# Shaping a nanobody against the protease Prp

The target is the ribosomal processing cysteine protease Prp from Eubacterium.

Target sequence: MTNITFYKTNNSFVGFRVLGHSGYAEEGSDIVCAGISVLTINFINSVDSFTNDKFILNENPDKALIEFKFKSKSSEQSQLLFKSLALGLNDLYEENRDFISLDYKEV

Starting nanobody, numbered sequentially along the chain: QVQLQESGGGLVQAGGSLRLSCAASGSISSFFFLGWYRQAPGKQRELVAVILGRFIYPADSVKGRFTISRDNAKNTVYLQMDSLRPEDTAVYYCNARVSLLSRDGYWGQGTQVTVSS

A model of the two together, with the target as the first chain:
Amino acid sequence: MTNITFYKTNNSFVGFRVLGHSGYAEEGSDIVCAGISVLTINFINSVDSFTNDKFILNENPDKALIEFKFKSKSSEQSQLLFKSLALGLNDLYEENRDFISLDYKEV
Amino acid sequence: QVQLQESGGGLVQAGGSLRLSCAASGSISSFFFLGWYRQAPGKQRELVAVILGRFIYPADSVKGRFTISRDNAKNTVYLQMDSLRPEDTAVYYCNARVSLLSRDGYWGQGTQVTVSS
């Protein structure tokens, strides 16, 4: 199961964590893992390409972990990108509830 | 499947430079995740630098000293290491994955880097 947690402060996104393997299918055939990965990578690249916001990335392939946190208050552009990420990940969660957990945490 | 082979390690004095190469047996253009990791004796393997699509992220411990890059035409990932310190002594591994959540990404065999004081 892949655990997705969005971090929020006062209704603003401040980060996320993706942890664990989905268990949907064998390596190379796991479309749940592929979908989460593409959405996540696209988000990170978009923040880097389209904004000046600074962030910290914590990544560990042995744990299937990626964690993203803004260093300071993010731009409105980053908030729109986060909403887009949350939309895509929520849609994937709704179709794959046995393989994905998705929650929001006030920090 | 893709095989990865690291090279360019060796013994170097503190303040020196090395360039590591990771040659792939096939195309790396489809891999969204390319990274360098290192493991010192008695420690866990740690992230050194990663390419996520177009984004390049060096770990804080090496920021400003190490540069990761890729050459898709040569199917090779590089790690340029400058201002080397004794604490950079480790076996350096490259890793390639199509998915961030892949259980068994492709790992190289490792190349030893030893930095003498």
């Amino acid at each position: 199961m892949t655990n997705i947690t969005f971090y929020k402060t006062n209704n603003s996104f401040v980060g996320f964590r993706v942890l664990g393997h989905s268990g949907y299918a064998e390596e190379g055939s796991d479309i749940v893992c592929a979908g989460i990965s593409v959405l996540t990578i696209n988000f990170i690249n978009s923040v880097d390409s389209f904004t000046n916001d600074k962030f910290i990335l914590n990544e560990n392939p042995d744990k299937a972990l990626i964690e993203f946190k803004f260093k300071s208050k993010s731009s409105e552009q980053s908030q729109l990108l986060f909403k887009s990420l949350a939309l895509g990940l929520n849609d994937l969660y709704e179709e794959n509830r046995d393989f994905i957990s998705l929650d929001y945490k006030e920090v | 499947q893709v095989q990865l082979q690291e090279s360019g390690g060796g013994l170097v004095q503190a303040g020196g430079s090395l360039r590591l190469s990771c040659a792939a047996s096939g195309s790396i253009s489809s891999f969204f995740f390319l990274g360098w990791y290192r493991q010192a004796p008695g420690k866990q393997r740690e992230l050194v630098a990663v390419i996520l699509g177009r984004f390049i992220y060096p770990a804080d411990s090496v920021k400003g000293r190490f540069t990761i890059s890729r050459d898709n035409a040569k199917n090779t990932v590089y790690l340029q290491m400058d201002s080397l310190r004794p604490e950079d002594t480790a076996v350096y591994y490259c890793n390639a994955r199509v998915s961030l959540l892949s259980r068994d990404g492709y790992w190289g065999q490792g190349t030893q880097v030893t930095v003498s004081s």

All structures and binding outcomes here are computational predictions, and none comes from an assay.

## The binder's loops at the target surface

The binder's Leu101, in CDR3, rests against the target's Val18, Cys33, Ile36 and Ala64, and its backbone hydrogen-bonds to the target's His21. Is binding lost with p.Leu101Phe? No, predicted binding is about the same. The ring touches only the target's Ala64, and the binder's Ser102 and Arg103 lose their hydrogen bonds to the target's Glu27. These contacts seem dispensable, but with nothing gained, the starting sequence remains the working design.

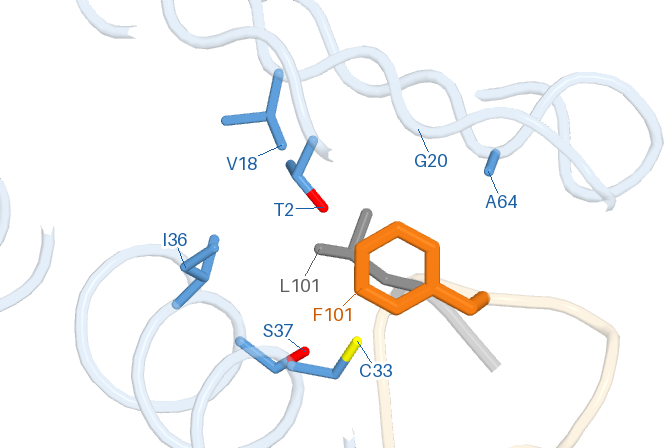
The edit p.Leu101Phe near the target's Val18, Cys33, Ile36 and Ala64, with the old side chain gray, the new one orange and target residues blue. Each close-up shows one of several predicted models, with close polar atoms joined by dashes; some don't hold up in repeat predictions, and the text doesn't count them.

The binder's Phe33 leans on the target's Glu59, while its Arg97 forms a salt bridge with that glutamate and touches the target's Pro61. What do p.Phe33Leu and p.Arg97Leu do to recognition? Predicted recognition suffers, and the variant has no reliable placement. Leucine cannot form a salt bridge, a plausible cause, though the smaller side chain at 33 may also matter.

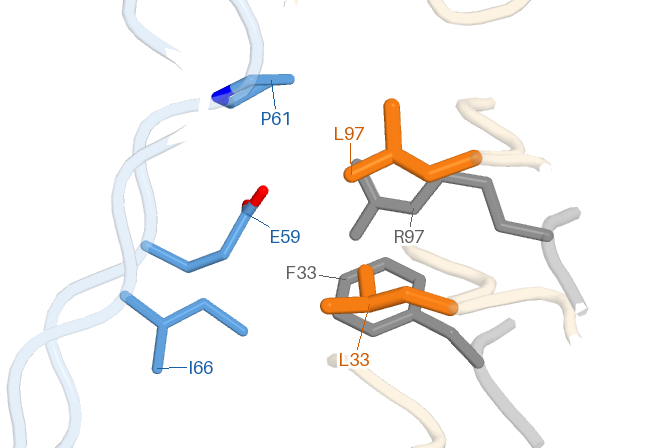
The edits p.Phe33Leu and p.Arg97Leu with the target's Glu59, Pro61 and Ile66.

If we make p.Ser102Ile, replacing a binder serine that hydrogen-bonds to the target's Glu27, do we lose affinity? Yes, predicted affinity falls, and the binding position becomes uncertain. The same bond vanished harmlessly with Phe101, so isoleucine's branched shape may be the greater problem.

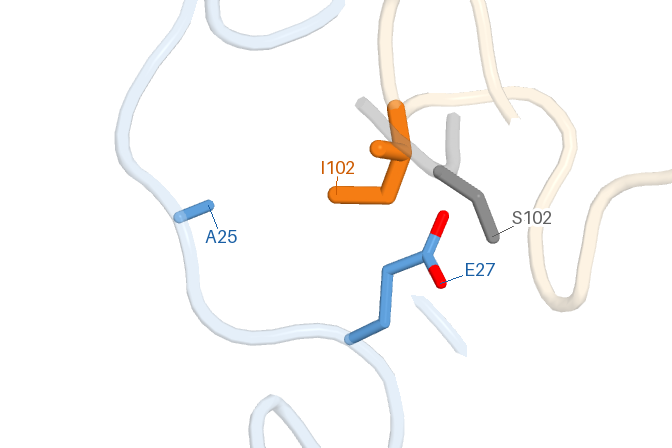
The edit p.Ser102Ile with the target's Ala25 and Glu27.

The binder's Gly53, in CDR2, makes no lasting contact with the target. Should p.Gly53Asn be considered a gain-of-binding variant? No, it is predicted to lose binding, and no clear complex emerges. The contacts offer no explanation, though the loop may need glycine's backbone freedom.

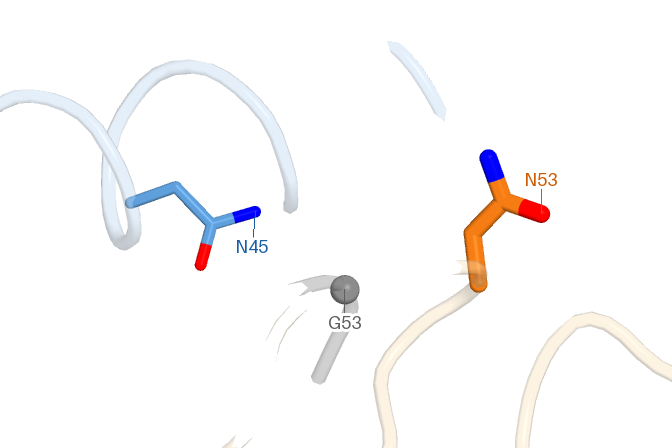
The edit p.Gly53Asn with the target's Asn45.

The binder's Tyr57 touches the target's Leu57 and hydrogen-bonds to its backbone. Binder Arg97 pairs with target Glu59, and binder Arg103 contacts target His21 and Glu27. Is binding lost with p.Tyr57Trp, p.Arg97Tyr and p.Arg103Met? Yes, predicted binding declines, leaving no dependable pose. A hydroxyl and both positive charges go at once, so the cost cannot be assigned to one edit.

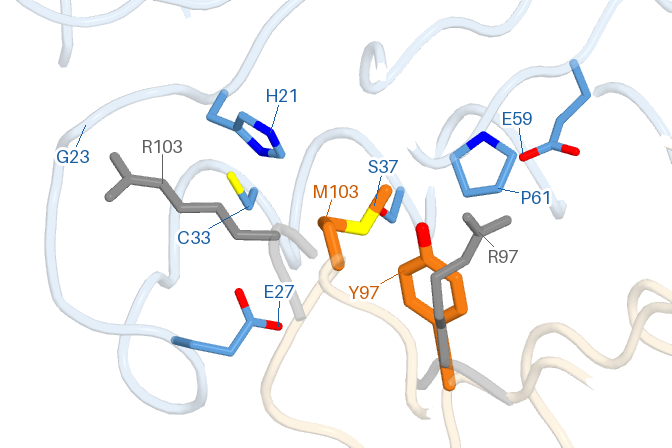
The edits p.Arg97Tyr and p.Arg103Met, laid onto the working design's pose, with the target's His21, Glu27, Glu59 and Pro61.

The binder's Phe55 lies against the target's Ile44, Asn45, Asp48 and Phe55. How does recognition respond to p.Phe55Ile with p.Arg97Asn, which replaces the salt-bridge partner of the target's Glu59? Predicted recognition suffers, and the pose is unresolved. Each variant lacking the binder's Arg97 has fared worse, suggesting that its charge matters, although it is never edited alone.

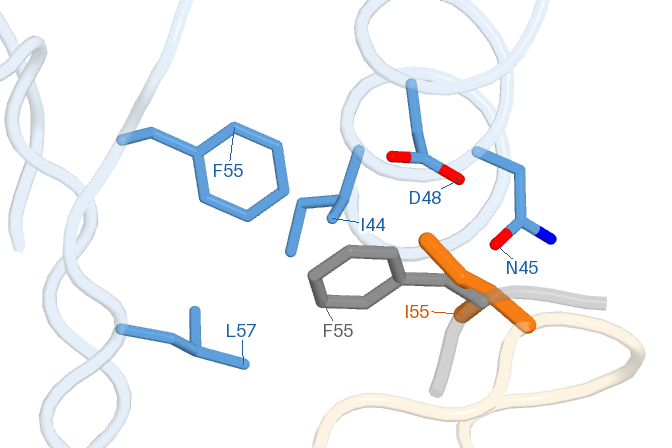
The edit p.Phe55Ile with the target's Ile44, Asn45, Asp48 and Phe55.

If we make p.Phe55Trp at that same patch, together with p.Arg103Leu beside the target's His21 and Glu27, do we lose affinity? Yes, computed affinity falls, with no trustworthy placement. Tryptophan may be too bulky there, or leucine a poor substitute in polar surroundings.

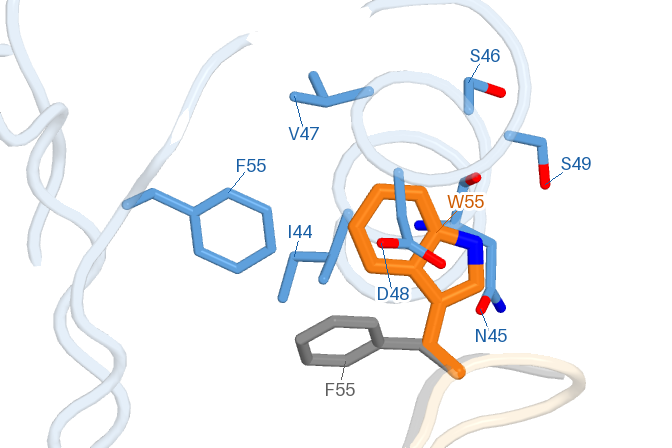
The edit p.Phe55Trp, laid onto the working design's pose, with the target's Ile44, Asn45, Asp48 and Phe55.

## CDR3 near the target's His21 and Cys33

The binder's Leu101 still sits among the target's Val18, Cys33, Ile36 and Ala64. Should p.Leu101Asp be considered a gain-of-binding variant? Yes, the predicted gain is large, and this becomes the working design. Asp101 hydrogen-bonds to the target's His21 and touches Ala64 on the target as well. The binder's Leu100 now reaches target Val18 and Ala64, while its Ser102 trades target Glu27 for a backbone bond with target Pro61. Apparently, a polar residue suits the histidine and lets the neighbouring leucine take over the hydrophobic pocket.

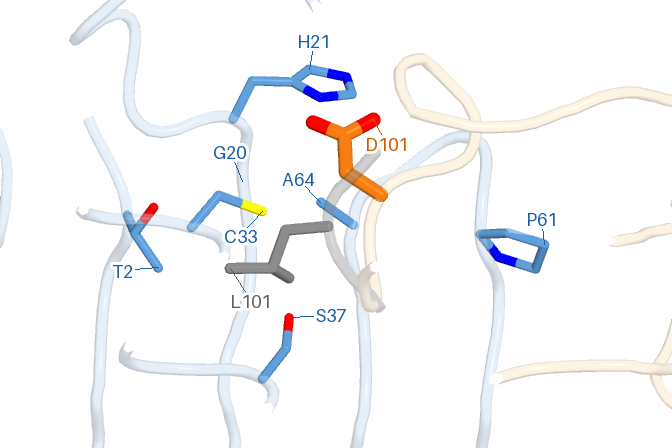
The edit p.Leu101Asp with the target's His21, Cys33, Pro61 and Ala64.

The binder's Arg54 bonds through its backbone to the target's Asn45, its Val98 has no steady partner, and its Asp101 holds the target's His21. Is binding lost with p.Arg54Gly, p.Val98Glu and p.Asp101Leu? Yes, predicted binding declines sharply, and no convincing pose remains. Undoing the aspartate probably costs much, but the starting design had a defined pose with Leu101, so the other edits likely contribute.

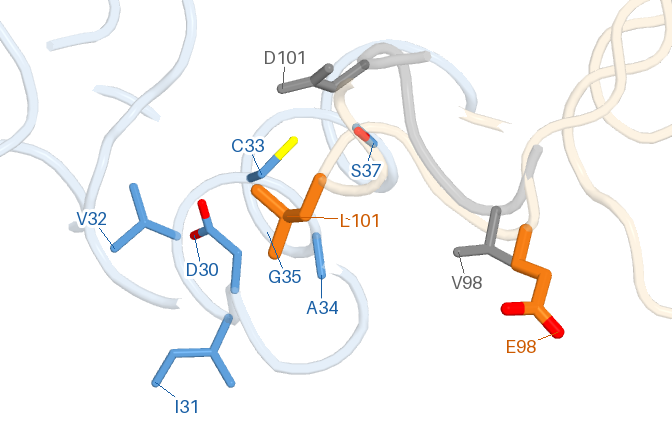
The edits p.Val98Glu and p.Asp101Leu, laid onto the working design's pose, with the target's Asp30, Cys33 and Ser37.

The binder's Leu100 nestles among the target's Val18, Ile36, Ser37 and Ala64, and its Arg103 touches the target's His21. What happens to recognition with p.Leu100Asp and p.Arg103His? Predicted recognition suffers badly, and the binder cannot be placed with confidence. Burying a carboxylate in a largely hydrophobic pocket is costly, which makes Asp100 the likelier cause.

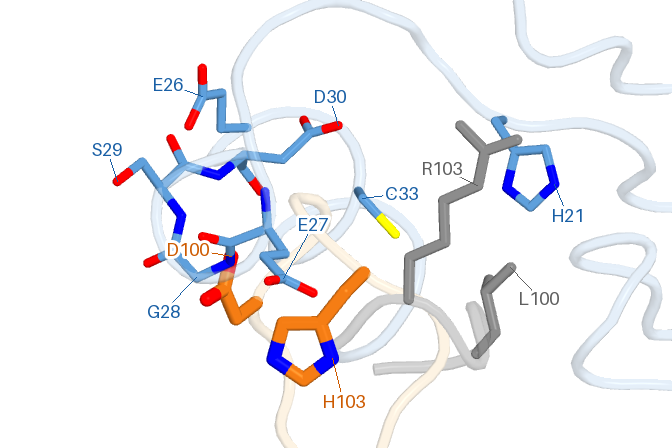
The edits p.Leu100Asp and p.Arg103His, laid onto the working design's pose, with the target's His21, Glu27 and Cys33.

## The target's helix and neighbouring strands

The binder's Tyr57 touches the target's Ile56 and Leu57, bonding to the latter's backbone, and its Ser102 hydrogen-bonds to the target's Pro61 and Asp62. If we make p.Tyr57Met and p.Ser102Leu, do we lose affinity? Yes, predicted affinity falls steeply. Met57 keeps only its contact with target Leu57, and Leu102 only its contact with target Pro61. Both give up hydrogen bonds, seemingly without enough new packing to compensate.

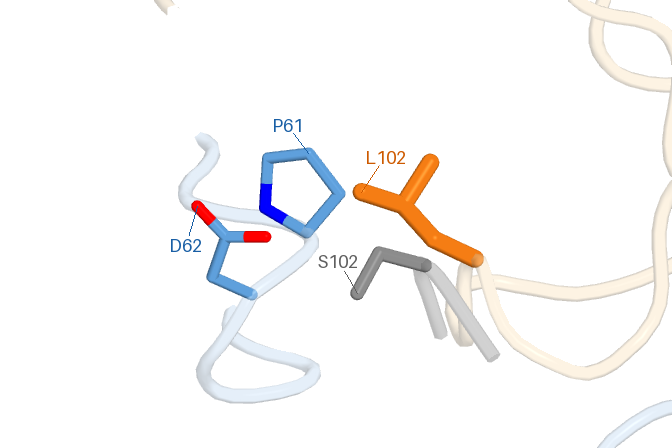
The edit p.Ser102Leu with the target's Pro61 and Asp62.

The binder's Phe55 covers the target's Ile44, Asp48 and Phe55, while its Leu100 occupies the pocket by target Val18 and Ile36. Should p.Phe55His with p.Leu100Tyr be considered a gain-of-binding variant? Yes, it is predicted to gain binding, and both edits enter the working design. His55 hydrogen-bonds to the target's Asp48. Tyr100 adds packing with the target's Cys33 and Ile66, and hydrogen bonds to its Thr2 and Gly20 backbone. The binder's Tyr57 also picks up target Ile44 and Asn45. Each new ring plausibly suits a site mixing polar and nonpolar groups, but their shares cannot be separated.

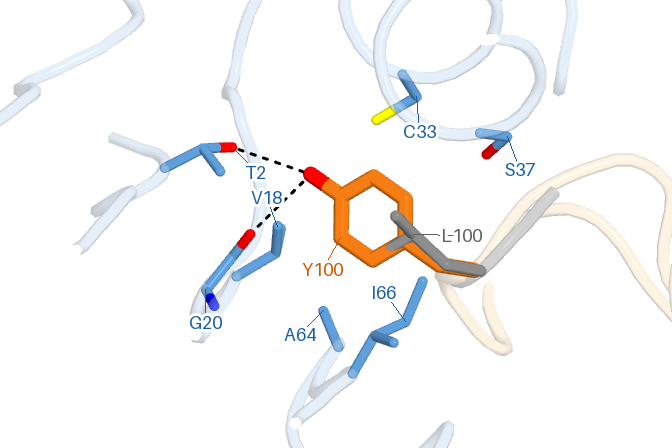
The edit p.Leu100Tyr with the target's Thr2, Val18, Gly20, Cys33 and Ile66.

The binder's Arg103 now both touches and hydrogen-bonds to the target's His21. Is binding lost with p.Arg103His alone? No, predicted binding is essentially preserved, and the working design keeps its arginine. His103 merely grazes the target's Glu27, so the arginine's contacts seem to add little. This strengthens the earlier suspicion of Asp100, although the background has since changed.

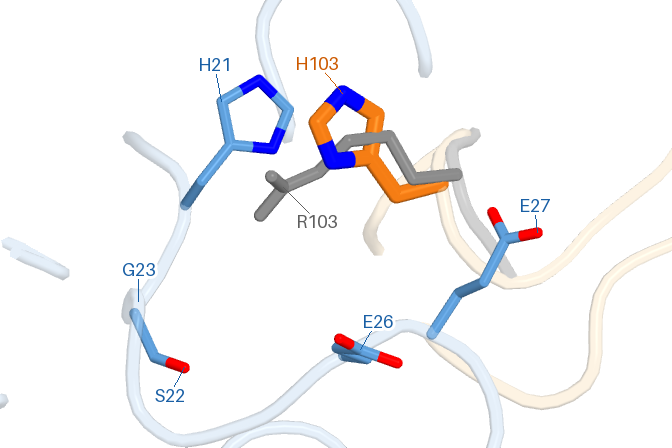
The edit p.Arg103His with the target's His21, Ser22 and Glu27.

The binder's Phe32 meets the target's Val38 and Ile41, its Phe33 meets target Ile41 and Ile66, and its Val50 just brushes target Leu57 and Glu59. How do p.Phe32Tyr, p.Phe33Trp and p.Val50Ser affect recognition? Predicted recognition suffers. Tyr32 loses target Val38, while Trp33 gains a contact with target Glu59 and Ser50 hydrogen-bonds to it. The binder's Tyr37 stops packing against that glutamate. Crowding there is possible, but the contacts do not clearly explain the decline.

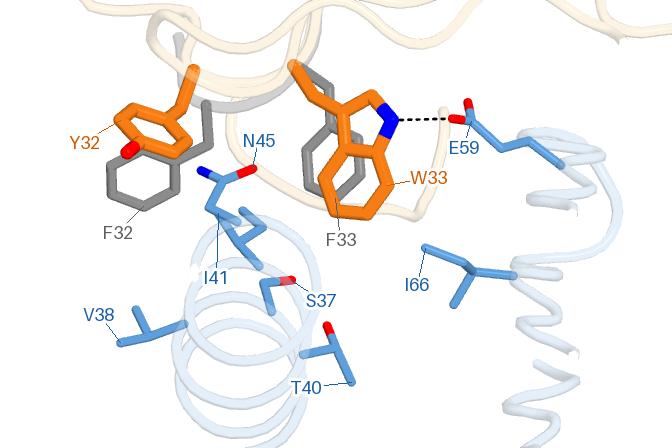
The edits p.Phe32Tyr and p.Phe33Trp with the target's Val38, Ile41, Glu59 and Ile66.

The binder's Phe32 still lies on target Val38 and Ile41, its Ser99 touches target Cys33, and its Ser102 bonds to target Pro61. If we make p.Phe32Trp, p.Ser99Gly and p.Ser102Phe, do we lose affinity? No, predicted affinity rises, and all three join the working design. Trp32 retains target Ile41, Gly99 skims target Ser37, and Phe102 spreads across the target's Glu59, Pro61, Ala64 and Ile66. The binder's framework Gln44 also gains contacts around target Asn60 and Asp62. A flat ring at 102 may cover this surface better than isoleucine or leucine could, perhaps helped by glycine's flexibility, but no variant isolates these contributions.

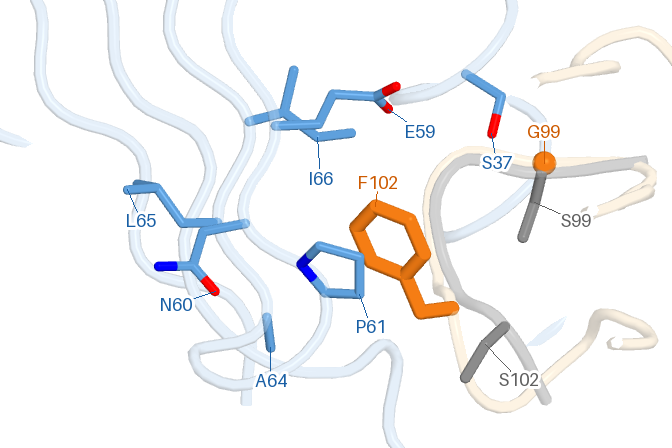
The edits p.Ser99Gly and p.Ser102Phe with the target's Ser37, Glu59, Pro61, Ala64 and Ile66.

## The Val18 pocket and the Ile44 patch of the target

The binder's Tyr100 fits against the target's Thr2, Val18, Cys33 and Ile36, with hydrogen bonds to target Thr2, Ser22 and Ser37. Should p.Tyr100Arg be considered a gain-of-binding variant? No, it is predicted to lose binding heavily. Arg100 still bonds to the target's Thr2 and finds the backbone of its Gly20 and Ala64, but leaves its Cys33 and Ile36. Hydrogen bonds apparently cannot repay the cost of burying a charge, which fits the Asp100 variant too.

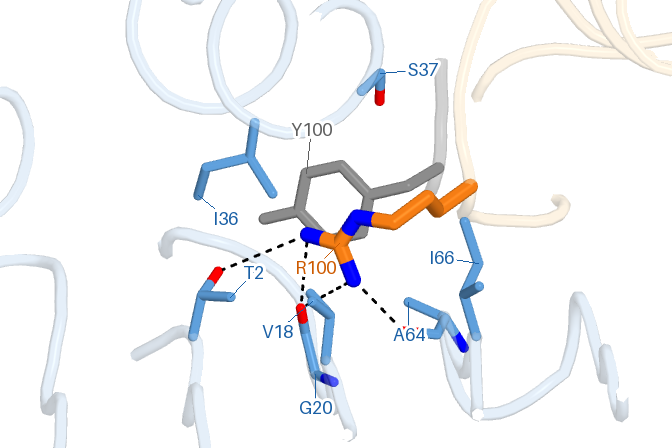
The edit p.Tyr100Arg with the target's Thr2, Val18, Gly20, Ile36 and Ala64.

The binder's Tyr57 lies across the target's Ile44, Asp48, Phe55 and Leu57, hydrogen-bonding to target Asn45 and the Ile44 backbone. Binder Gly99 skims target Ser37, and binder Arg103 bonds to target His21. Is binding lost with p.Tyr57Trp, p.Gly99Ser and p.Arg103Asn? Yes, predicted binding declines sharply. Trp57 keeps the packing but loses the hydrogen bonds, Ser99 returns to target Cys33, and Asn103 touches target Glu27. Since position 103 tolerated histidine, the missing hydroxyl or restored serine seems the likelier cause.

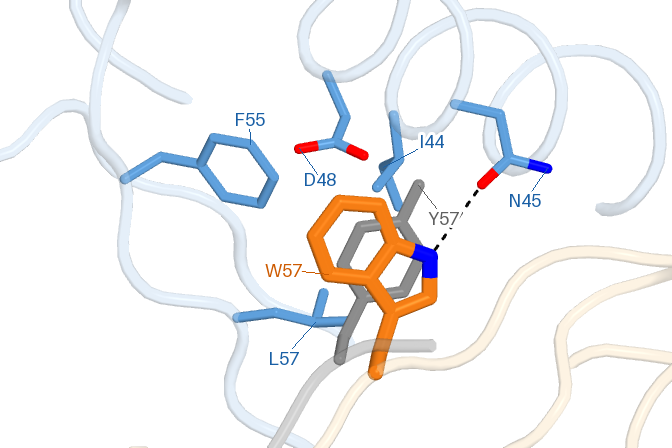
The edit p.Tyr57Trp with the target's Ile44, Asn45, Asp48, Phe55 and Leu57.

The binder's Tyr57 covers the target's Ile44 patch, its Tyr100 fills the Val18 pocket, and its Phe102 spans target Glu59, Pro61, Ala64 and Ile66. What do p.Tyr57Leu, p.Tyr100Ile and p.Phe102Leu do to recognition? Predicted recognition suffers greatly. Leu57 touches only target Phe55 and Leu57, Ile100 no longer reaches target Thr2 or Cys33, and Leu102 holds only target Pro61. Hydrophobicity alone seems unable to replace the rings' reach and the tyrosines' hydroxyls.

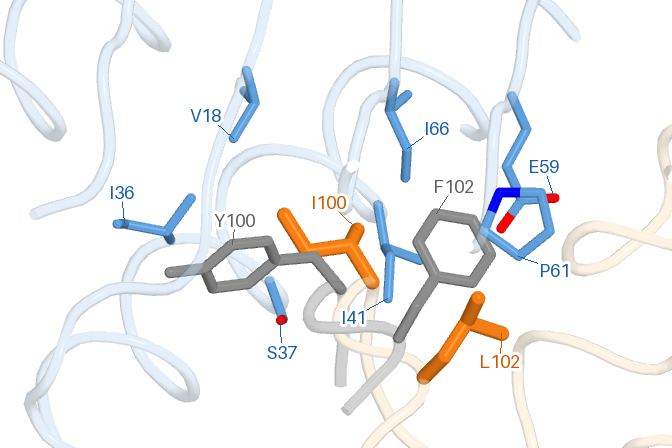
The edits p.Tyr100Ile and p.Phe102Leu with the target's Val18, Ile36, Pro61 and Ile66.

## What Prp wants from a binder

The best design overall carries p.Phe32Trp, p.Phe55His, p.Ser99Gly, p.Leu100Tyr, p.Leu101Asp and p.Ser102Phe. It is predicted to bind far better than the start, with a confidently modelled interface.

Final sequence: QVQLQESGGGLVQAGGSLRLSCAASGSISSFWFLGWYRQAPGKQRELVAVILGRHIYPADSVKGRFTISRDNAKNTVYLQMDSLRPEDTAVYYCNARVGYDFRDGYWGQGTQVTVSS

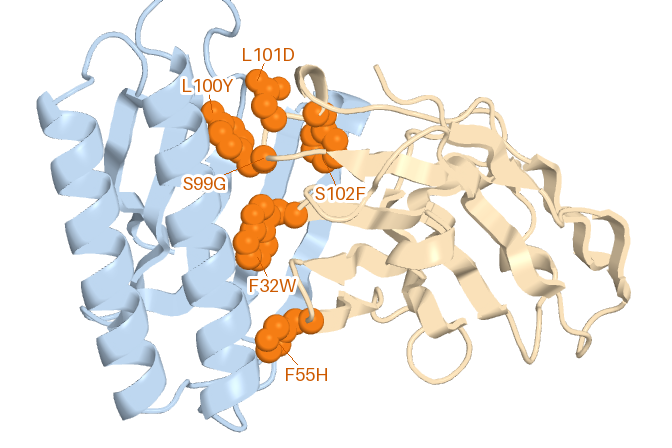
The whole final complex, with the target pale blue, the binder pale orange and side chains that differ from the start as orange spheres.

The predictions favor a CDR3 with tyrosine at 100 to fill the target's Val18 pocket and reach its Thr2, aspartate at 101 to bond with target His21 and Ser22, and phenylalanine at 102 over target Pro61, accompanied by glycine at 99. The aspartate is the only gain traced to a single edit.

Elsewhere they favor the binder's Tyr57 and His55 against the target's Ile44, Asn45 and Asp48, and aromatic residues at 32 and 33 against target Ile41. The binder's Arg97 and Arg45 supply salt bridges to target Glu59 and Asp62, while position 103 appears more forgiving.

The predictions argue against a charge at binder position 100, isoleucine or leucine at 102, and asparagine in place of Gly53. They also discourage replacing the binder's Tyr57 or Arg97, though that evidence comes only from combined edits.